Tuning a helical minibinder against a DUF7668 domain

The target is a DUF7668 domain-containing protein from Amycolatopsis: MEGRRMEDTAPREVEDLVFQAVSMLVSGDVAGLERWTGGLRMSAAQMRAALDDYDAEFVLPSKPEQMSSTDFYDAAKERPWFRVDTFLRTANGPTDLVLQLDVFQDESGRYTLLVNNIFIP

The starting design was a 94-residue minibinder: SAKLRELKRILLRILRYYPQPREEFLESGDYEGTEEDVREEWNRKAAFTLFVNIREEGLLGSELAREVAEEMPPKVRELFEEFVEEYEEEEAAQ

The predicted pose of the binder on its target:
């Protein structure tokens, strides 16, 4: 299936990985997320500090579509590469704290991800 | 209420933050259609994001929803209102 850049919706595999990353983050498993991503852009300590600075009780939405995410295809990459910005949530609804990810396909065709930043825009 | 004021602030921040097509992507020409077609797709994404967030809080039709829509760029607002109308039609058909 060729990509549809004008209708830039991420594959289900990408959405599942984003949901998993959010799940690890809100459960406090920054060490696991660091191991998964290699800590290349953010370390576990940096992720923890960003969450603590916001001082909120984050929760995972019950359904993936309840995440306020943007994603778009990076046409400059040799293989599928999506930038995903998702707003973390509390029990009271969305927050303005953004988890920014790159989700991309490696040479084997498997998707993986990097945690680029956690910030208030 | 204080909760609704905070939610409105967050929704407006989401709206303002929502990305426009990257300059590098537009310069690449690696897309079908015009630059305006690409910008329309981003407007649609912004509108949909706000629609989902307002819908999931149970606030479609509320004063908060109207206030947020007033802050949208005209093209984003038009698309947002189309999403709301389509949703209301689907609800009425059930």
């Amino acid at each position: 299936m060729e990509g549809r850049r004008m209708e830039d919706t991420a594959p289900r595999e990408v959405e599942d990985l984003v949901f998993q990353a959010v799940s690890m983050l809100v459960s406090g498993d920054v060490a696991g997320l660091e191991r998964w991503t290699g800590g290349l852009r953010m370390s576990a300590a940096q992720m923890r500090a960003a969450l603590d600075d916001y001082d909120a009780e984050f929760v995972l939405p019950s359904k993936p579509e309840q995440m306020s995410s943007t994603d778009f295809y990076d046409a400059a990459k040799e293989r599928p590469w999506f930038r995903v910005d998702t707003f973390l949530r509390t029990a009271n609804g969305p927050t303005d704290l953004v988890l920014q990810l790159d989700v991309f396909q490696d040479e084997s065709g498997r998707y993986t991800l990097l945690v680029n930043n956690i910030f208030i825009p | 209420s204080a909760k609704l004021r905070e939610l409105k602030r967050i929704l407006l921040r989401i709206l303002r933050y929502y990305p426009q097509p990257r300059e590098e992507f537009l310069e690449s020409g690696d897309y079908e259609g015009t630059e305006e077609d690409v910008r329309e797709e981003w407007n649609r994404k912004a509108a949909f994001t706000l629609f989902v967030n307002i819908r999931e809080e149970g606030l479609l039709g509320s004063e908060l929803a109207r206030e947020v829509a007033e802050e949208m760029p005209p093209k984003v607002r038009e698309l947002f209102e189309e999403f709301v109308e389509e949703y209301e039609e689907e609800e009425a058909a059930q």

The site on the target takes in its N-terminal stretch from M1 to D8, the helical residue Q66, and strand residues including S69 to F72, D85, F87, Q100 and F119. Nearby loops add R89, N92 to D96, I120 and P121. All structures and outcomes here are computed predictions, and none was measured. A script chose the mutations and applied each set to the best design so far, beginning with a design that had no reliably modelled position on the target. Mutations always refer to the binder.

The first step was F25M/E41H, and its predicted binding outlook was strongly positive. The binder now settled into a defined pose. M25, in its first helix, grazed target F72, while H41, in its second helix, lay lightly against target D71 and F72. Removing a glutamate near D71 may have eased charge repulsion, and a flexible methionine may have fitted more easily than a rigid ring, but this step could not separate the two. Both mutations were carried forward.

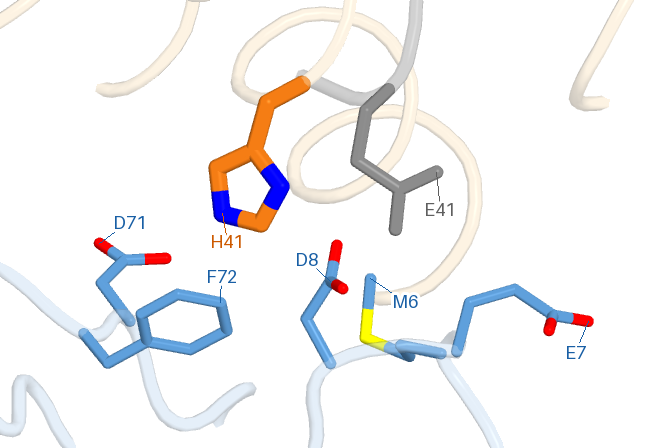
E41H beside target M6, E7, D8, D71 and F72, with the old side chain in gray, the new one in orange and target residues in blue. The close-ups each come from a single predicted structure, whose polar contacts are dashed; the description keeps to bonds found in a majority of the models.

Next came L7G/M25V/E32I, whose expected effect on affinity was severely detrimental. The model could no longer place the binder with confidence. L7, in the first helix, had rested on target P94, M25 had brushed target F72, and the loop residue E32 had no consistent partner. Glycine removes a packing side chain, and both glycine and valine suit helices less well than the residues they replaced, so there were several possible causes. The set was dropped.

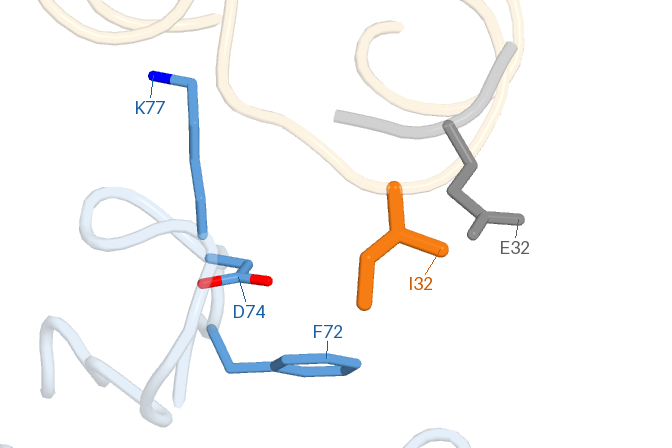
E32I shown with target F72, D74 and K77.

With M25F, the binder's engagement with the target was predicted to be impaired. This restored the original phenylalanine while keeping H41. The pose shifted, and position 25 grazed target Y73 instead of F72. Binder R22 came to rest on F72, but binder K45 lost its packing against target T70. Since this was a lone reversion, it suggested that methionine had earned part of the first gain, perhaps through its flexibility. M25 stayed.

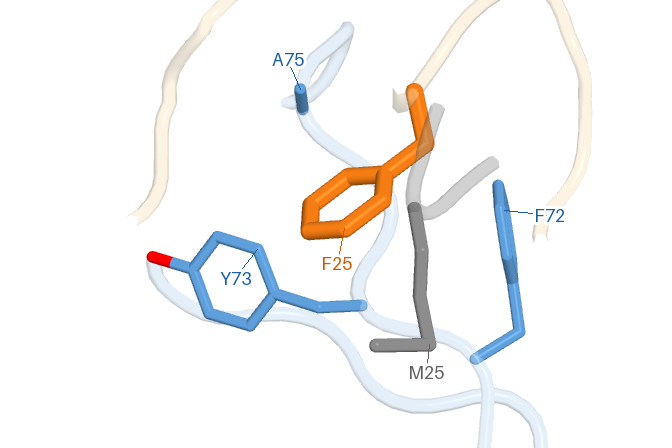
M25F near target F72, Y73 and A75, with the old binder laid onto the new pose.

For P21K, the predicted binding outlook was strongly positive. The proline, in the first helix, had made no lasting contact, whereas the lysine formed a salt bridge with target D85. The target's N-terminal stretch also became involved: binder M25 packed against M6, and the backbone of binder D30 hydrogen-bonded to that of R4, although binder E32 ended up close to the similarly charged E2. The gain could have come from the new charge pair, from freeing the helix backbone of a proline, or from both. K21 was kept.

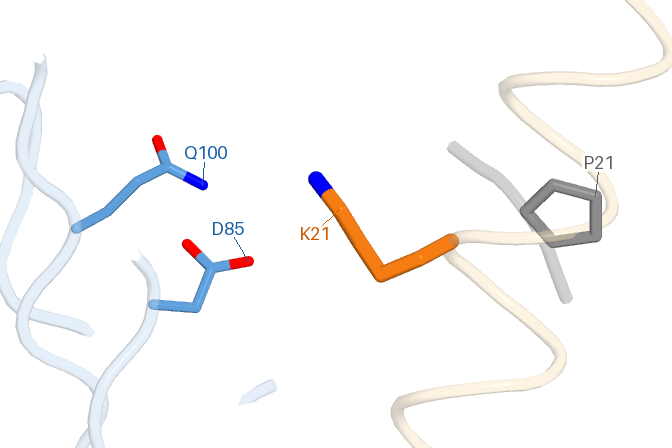
P21K with target D85 and Q100, the old binder laid onto the new pose.

The expected effect of P19L/N53L/E57Q on affinity was beneficial. Position 19, in the first helix, had no regular target contact before or after. In the second helix, L53 kept the packing on target P94 but gave up the asparagine's hydrogen bond to target R89, and Q57 traded the glutamate's salt bridge with R89 for packing on P94. Binder E56 took over the pairing with R89. Elsewhere, M25 gained contact with target R4, and E32 moved clear of target E2 and G3. Covering the proline ring while still offering R89 an acid looked like a sensible arrangement, though no single mutation could be credited. All three went into the best design so far.

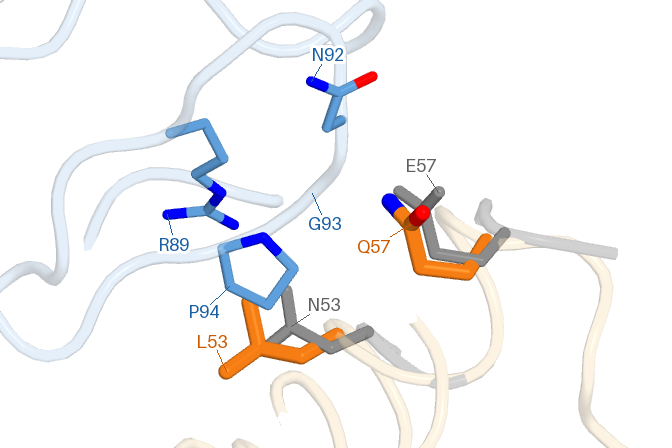
E57Q and N53L beside target R89, N92, G93 and P94.

When the binder took on K3I/I10L/E32K, its engagement was predicted to be badly impaired. In the first helix, position 3 lost a slight touch on target N92. I10 had spanned target P94, T95 and D96, but leucine reached only D96. K32 kept the backbone hydrogen bond to target R4 and packed on G3 and R5, yet it replaced a salt bridge to R5 with a like charge. The binder's R9 also lost its salt bridge to target D96, R13 left target I120, and M25 left target R4. Either the changed shape at 10 or the reversed charge at 32 could plausibly have hurt, and the set was discarded.

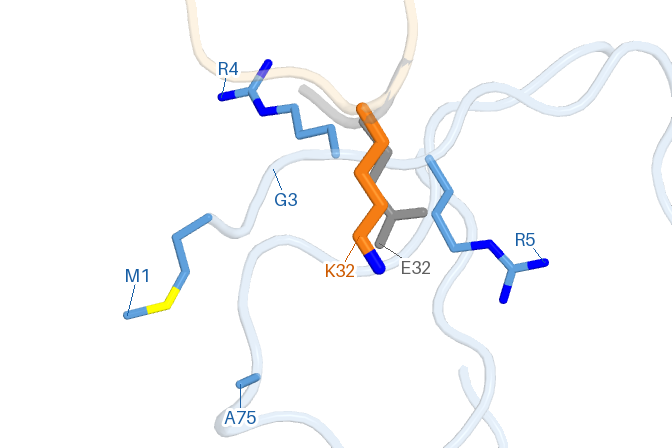
E32K among target M1, G3, R4, R5 and A75.

Y31Q/K45T/Q57V had a predicted binding outlook that was about neutral. The loop residue Y31 had only skimmed target G3, R4 and M6, and glutamine made no regular contact. K45 had packed on target S69 and T70 and hydrogen-bonded to the T70 backbone, while the shorter threonine merely grazed them. V57 likewise only brushed target N92 to P94. The pose shifted, with I10 leaving target P94 and M25 leaving target R4 and M6. The contacts did not explain why these losses cost so little. The best design so far was unchanged.

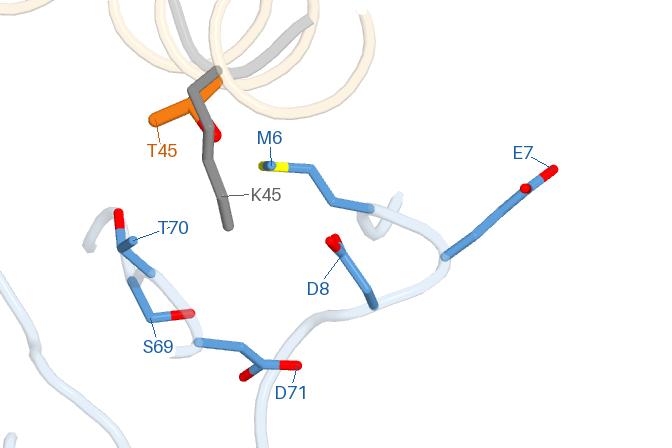
K45T with target S69, T70 and D71, along with M6, E7 and D8.

The expected effect of I10W/I14W/V38M on affinity was severely detrimental, and no reliable pose remained. All three original residues had been packed against the target: I10 on P94 to D96, I14 on F87, and V38, from the second helix, on M6. Each replacement was larger, so crowding was the likely explanation, although it could not be pinned on one position. None was kept.

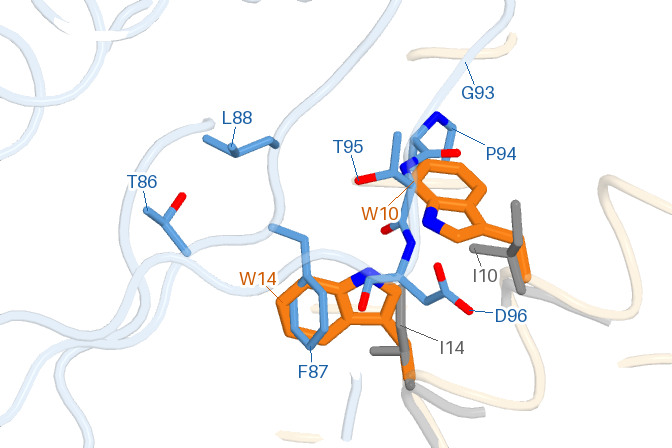
I10W and I14W near target F87 and G93 to D96, with the variant laid onto the earlier design's pose.

With L53I, engagement was predicted to be impaired. Both isomers packed on target P94, and the variant even added a salt bridge from binder R55 to target E65, so the contacts did not account for the decline. Isoleucine branches closer to the backbone, which may have suited the helix or the fit against the proline less well. L53 was retained.

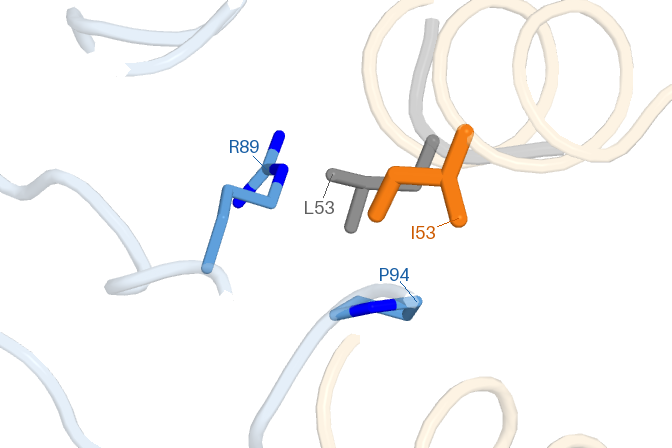
L53I beside target R89 and P94.

For I14T/Y17N, both in the first helix, the predicted binding outlook was strongly negative. The binder adopted a different pose. T14 still touched target F87, though with a smaller and more polar side chain. Y17 had lain across target D85, F87, F119 and P121 and hydrogen-bonded to D85, whereas asparagine reached only P121, packing on it and bonding to its backbone. Losing nonpolar cover over this aromatic patch probably mattered, but the two mutations were not tested apart. Both were rejected.

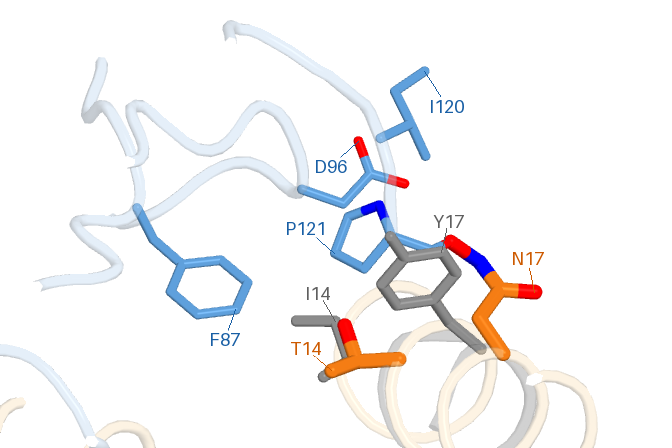
Y17N and I14T with target F87, D96, I120 and P121, the old binder laid onto the new pose.

For L7V, essentially no effect on affinity was expected. Valine packed on target P94 as leucine had. Binder Y18 gained a hydrogen bond to target S69 and L53 gained contact with target R89, while R13 lost its packing on target I120. A smaller hydrophobic residue apparently sufficed here, but with no clear gain, L7 remained.

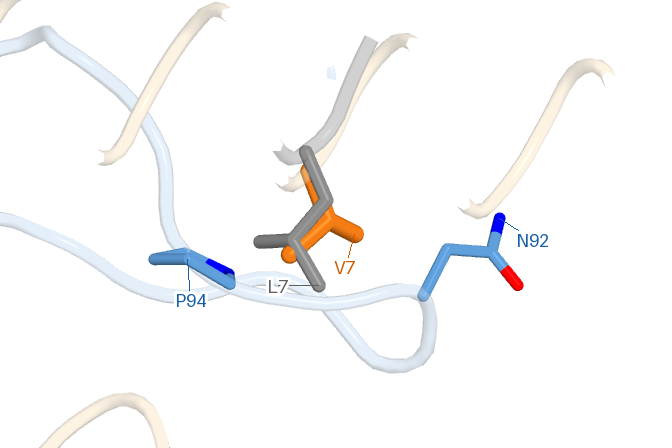
L7V next to target N92 and P94.

When the binder took on E56M, its engagement was predicted to be impaired. The glutamate had packed on target Q66 and formed a salt bridge with target R89. Methionine packed against both but could not pair with the arginine's charge. As this was a single mutation, it was good evidence that the acid was worth more than extra nonpolar contact. E56 stayed.

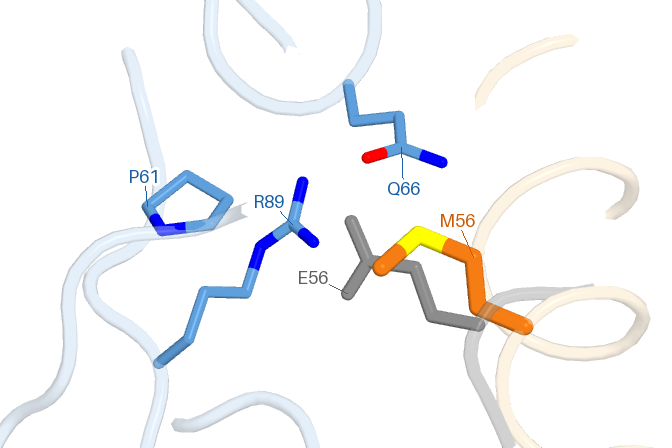
E56M with target P61, Q66 and R89.

The predicted binding outlook for L7Q/I10V/D30N was roughly neutral. Q7 packed on target G93 instead of P94, and V10 kept target T95 and D96 while losing P94. N30 preserved the hydrogen bond to target R4, as one would expect for a bond between backbones. Valine shares isoleucine's branching near the backbone, which may be why it was tolerated at 10. The set was not adopted.

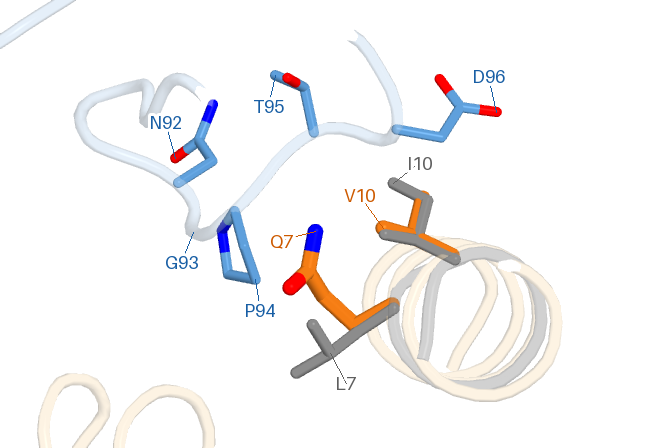
I10V and L7Q along target N92 to D96.

L7V/Y31F/D37Q was expected to have no appreciable effect on affinity. V7 again sat on target P94, and F31 skimmed target G3, R4 and M6 just as tyrosine had, suggesting that the hydroxyl did little. In the second helix, Q37 lost the aspartate's faint touch on M6. Binder E32 picked up contact with target G3, and L53 with target R89. The best design so far stood.

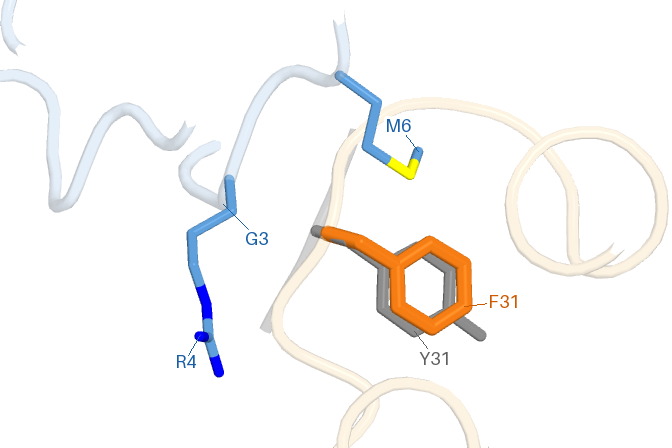
Y31F beside target G3, R4 and M6.

With R13L/Y31L, engagement was predicted to be impaired. R13, in the first helix, had packed on target D96, I120 and P121, with a salt bridge to D96 and a hydrogen bond to the P121 backbone. Leucine only grazed D96. L31 made no regular contact, R9 lost its own bridge to D96, and M25 came away from target R4 and M6. The arginine was the likelier cause, since the earlier set containing Y31Q had been tolerated, but it was not isolated. Neither mutation was kept.

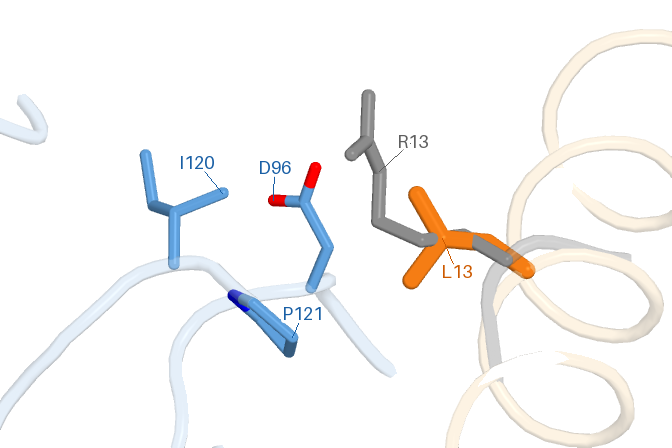
R13L with target D96, I120 and P121.

For E32Q, the predicted binding outlook was about neutral. Glutamine gave up the salt bridge to target R5 but kept the packing on R5 and the backbone bond to R4. It also added packing on target M1 and G3 and a hydrogen bond to the G3 backbone. Those contacts may have compensated, so the negative charge seemed dispensable. E32 remained.

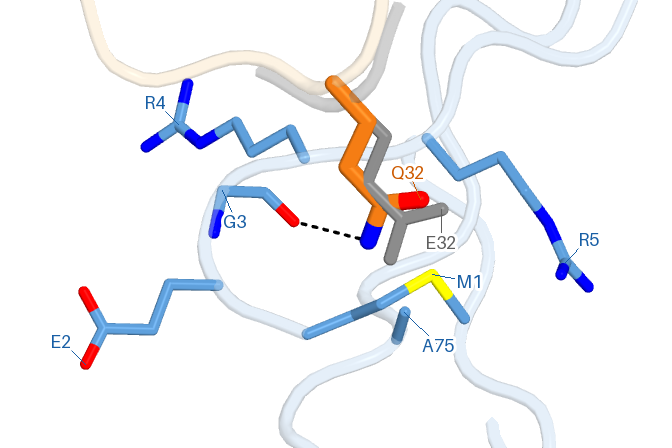
E32Q among target M1 to R5 and A75.

The overall best design carried P19L/P21K/F25M/E41H/N53L/E57Q. It had a confidently modelled interface and was predicted to bind far better than the start. Its sequence was: SAKLRELKRILLRILRYYLQKREEMLESGDYEGTEEDVREHWNRKAAFTLFVLIREQGLLGSELAREVAEEMPPKVRELFEEFVEEYEEEEAAQ

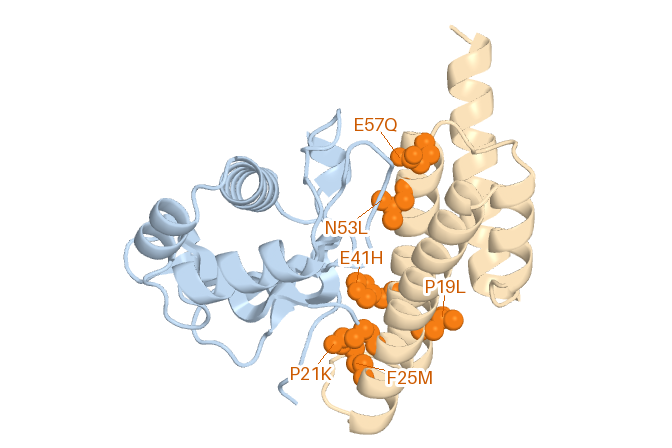
The whole final complex, with the target in pale blue, the binder in pale orange and the side chains that differ from the start as orange spheres.

On the binder's first helix, the predictions favor a compact branched residue at 10 against the target's P94 to D96 loop, and I14, Y17 and Y18 over target F87, with Y17 also reaching D85, F119 and P121. They favor arginines at 9 and 13 facing target D96, and methionine over phenylalanine at 25. Lysine was preferred to proline at 21, although its salt bridge to D85 was not among the final design's steady contacts.

On the second helix, the predictions favor leucine at 53 against target P94, with Q57 alongside, and an acid at 56 for target R89. The target's N-terminal stretch was held by M25, V38 and H41 and by the backbone of binder residues 30 and 32, where an amide could stand in for the acid. Positions 7 and 31 accepted several substitutions. Isoleucine at 53 and methionine at 56 are best avoided. Judging from combined mutations only, so are tryptophans at 10 and 14, small polar residues at 14 and 17, leucine at 13, glycine at 7 and a positive charge at 32.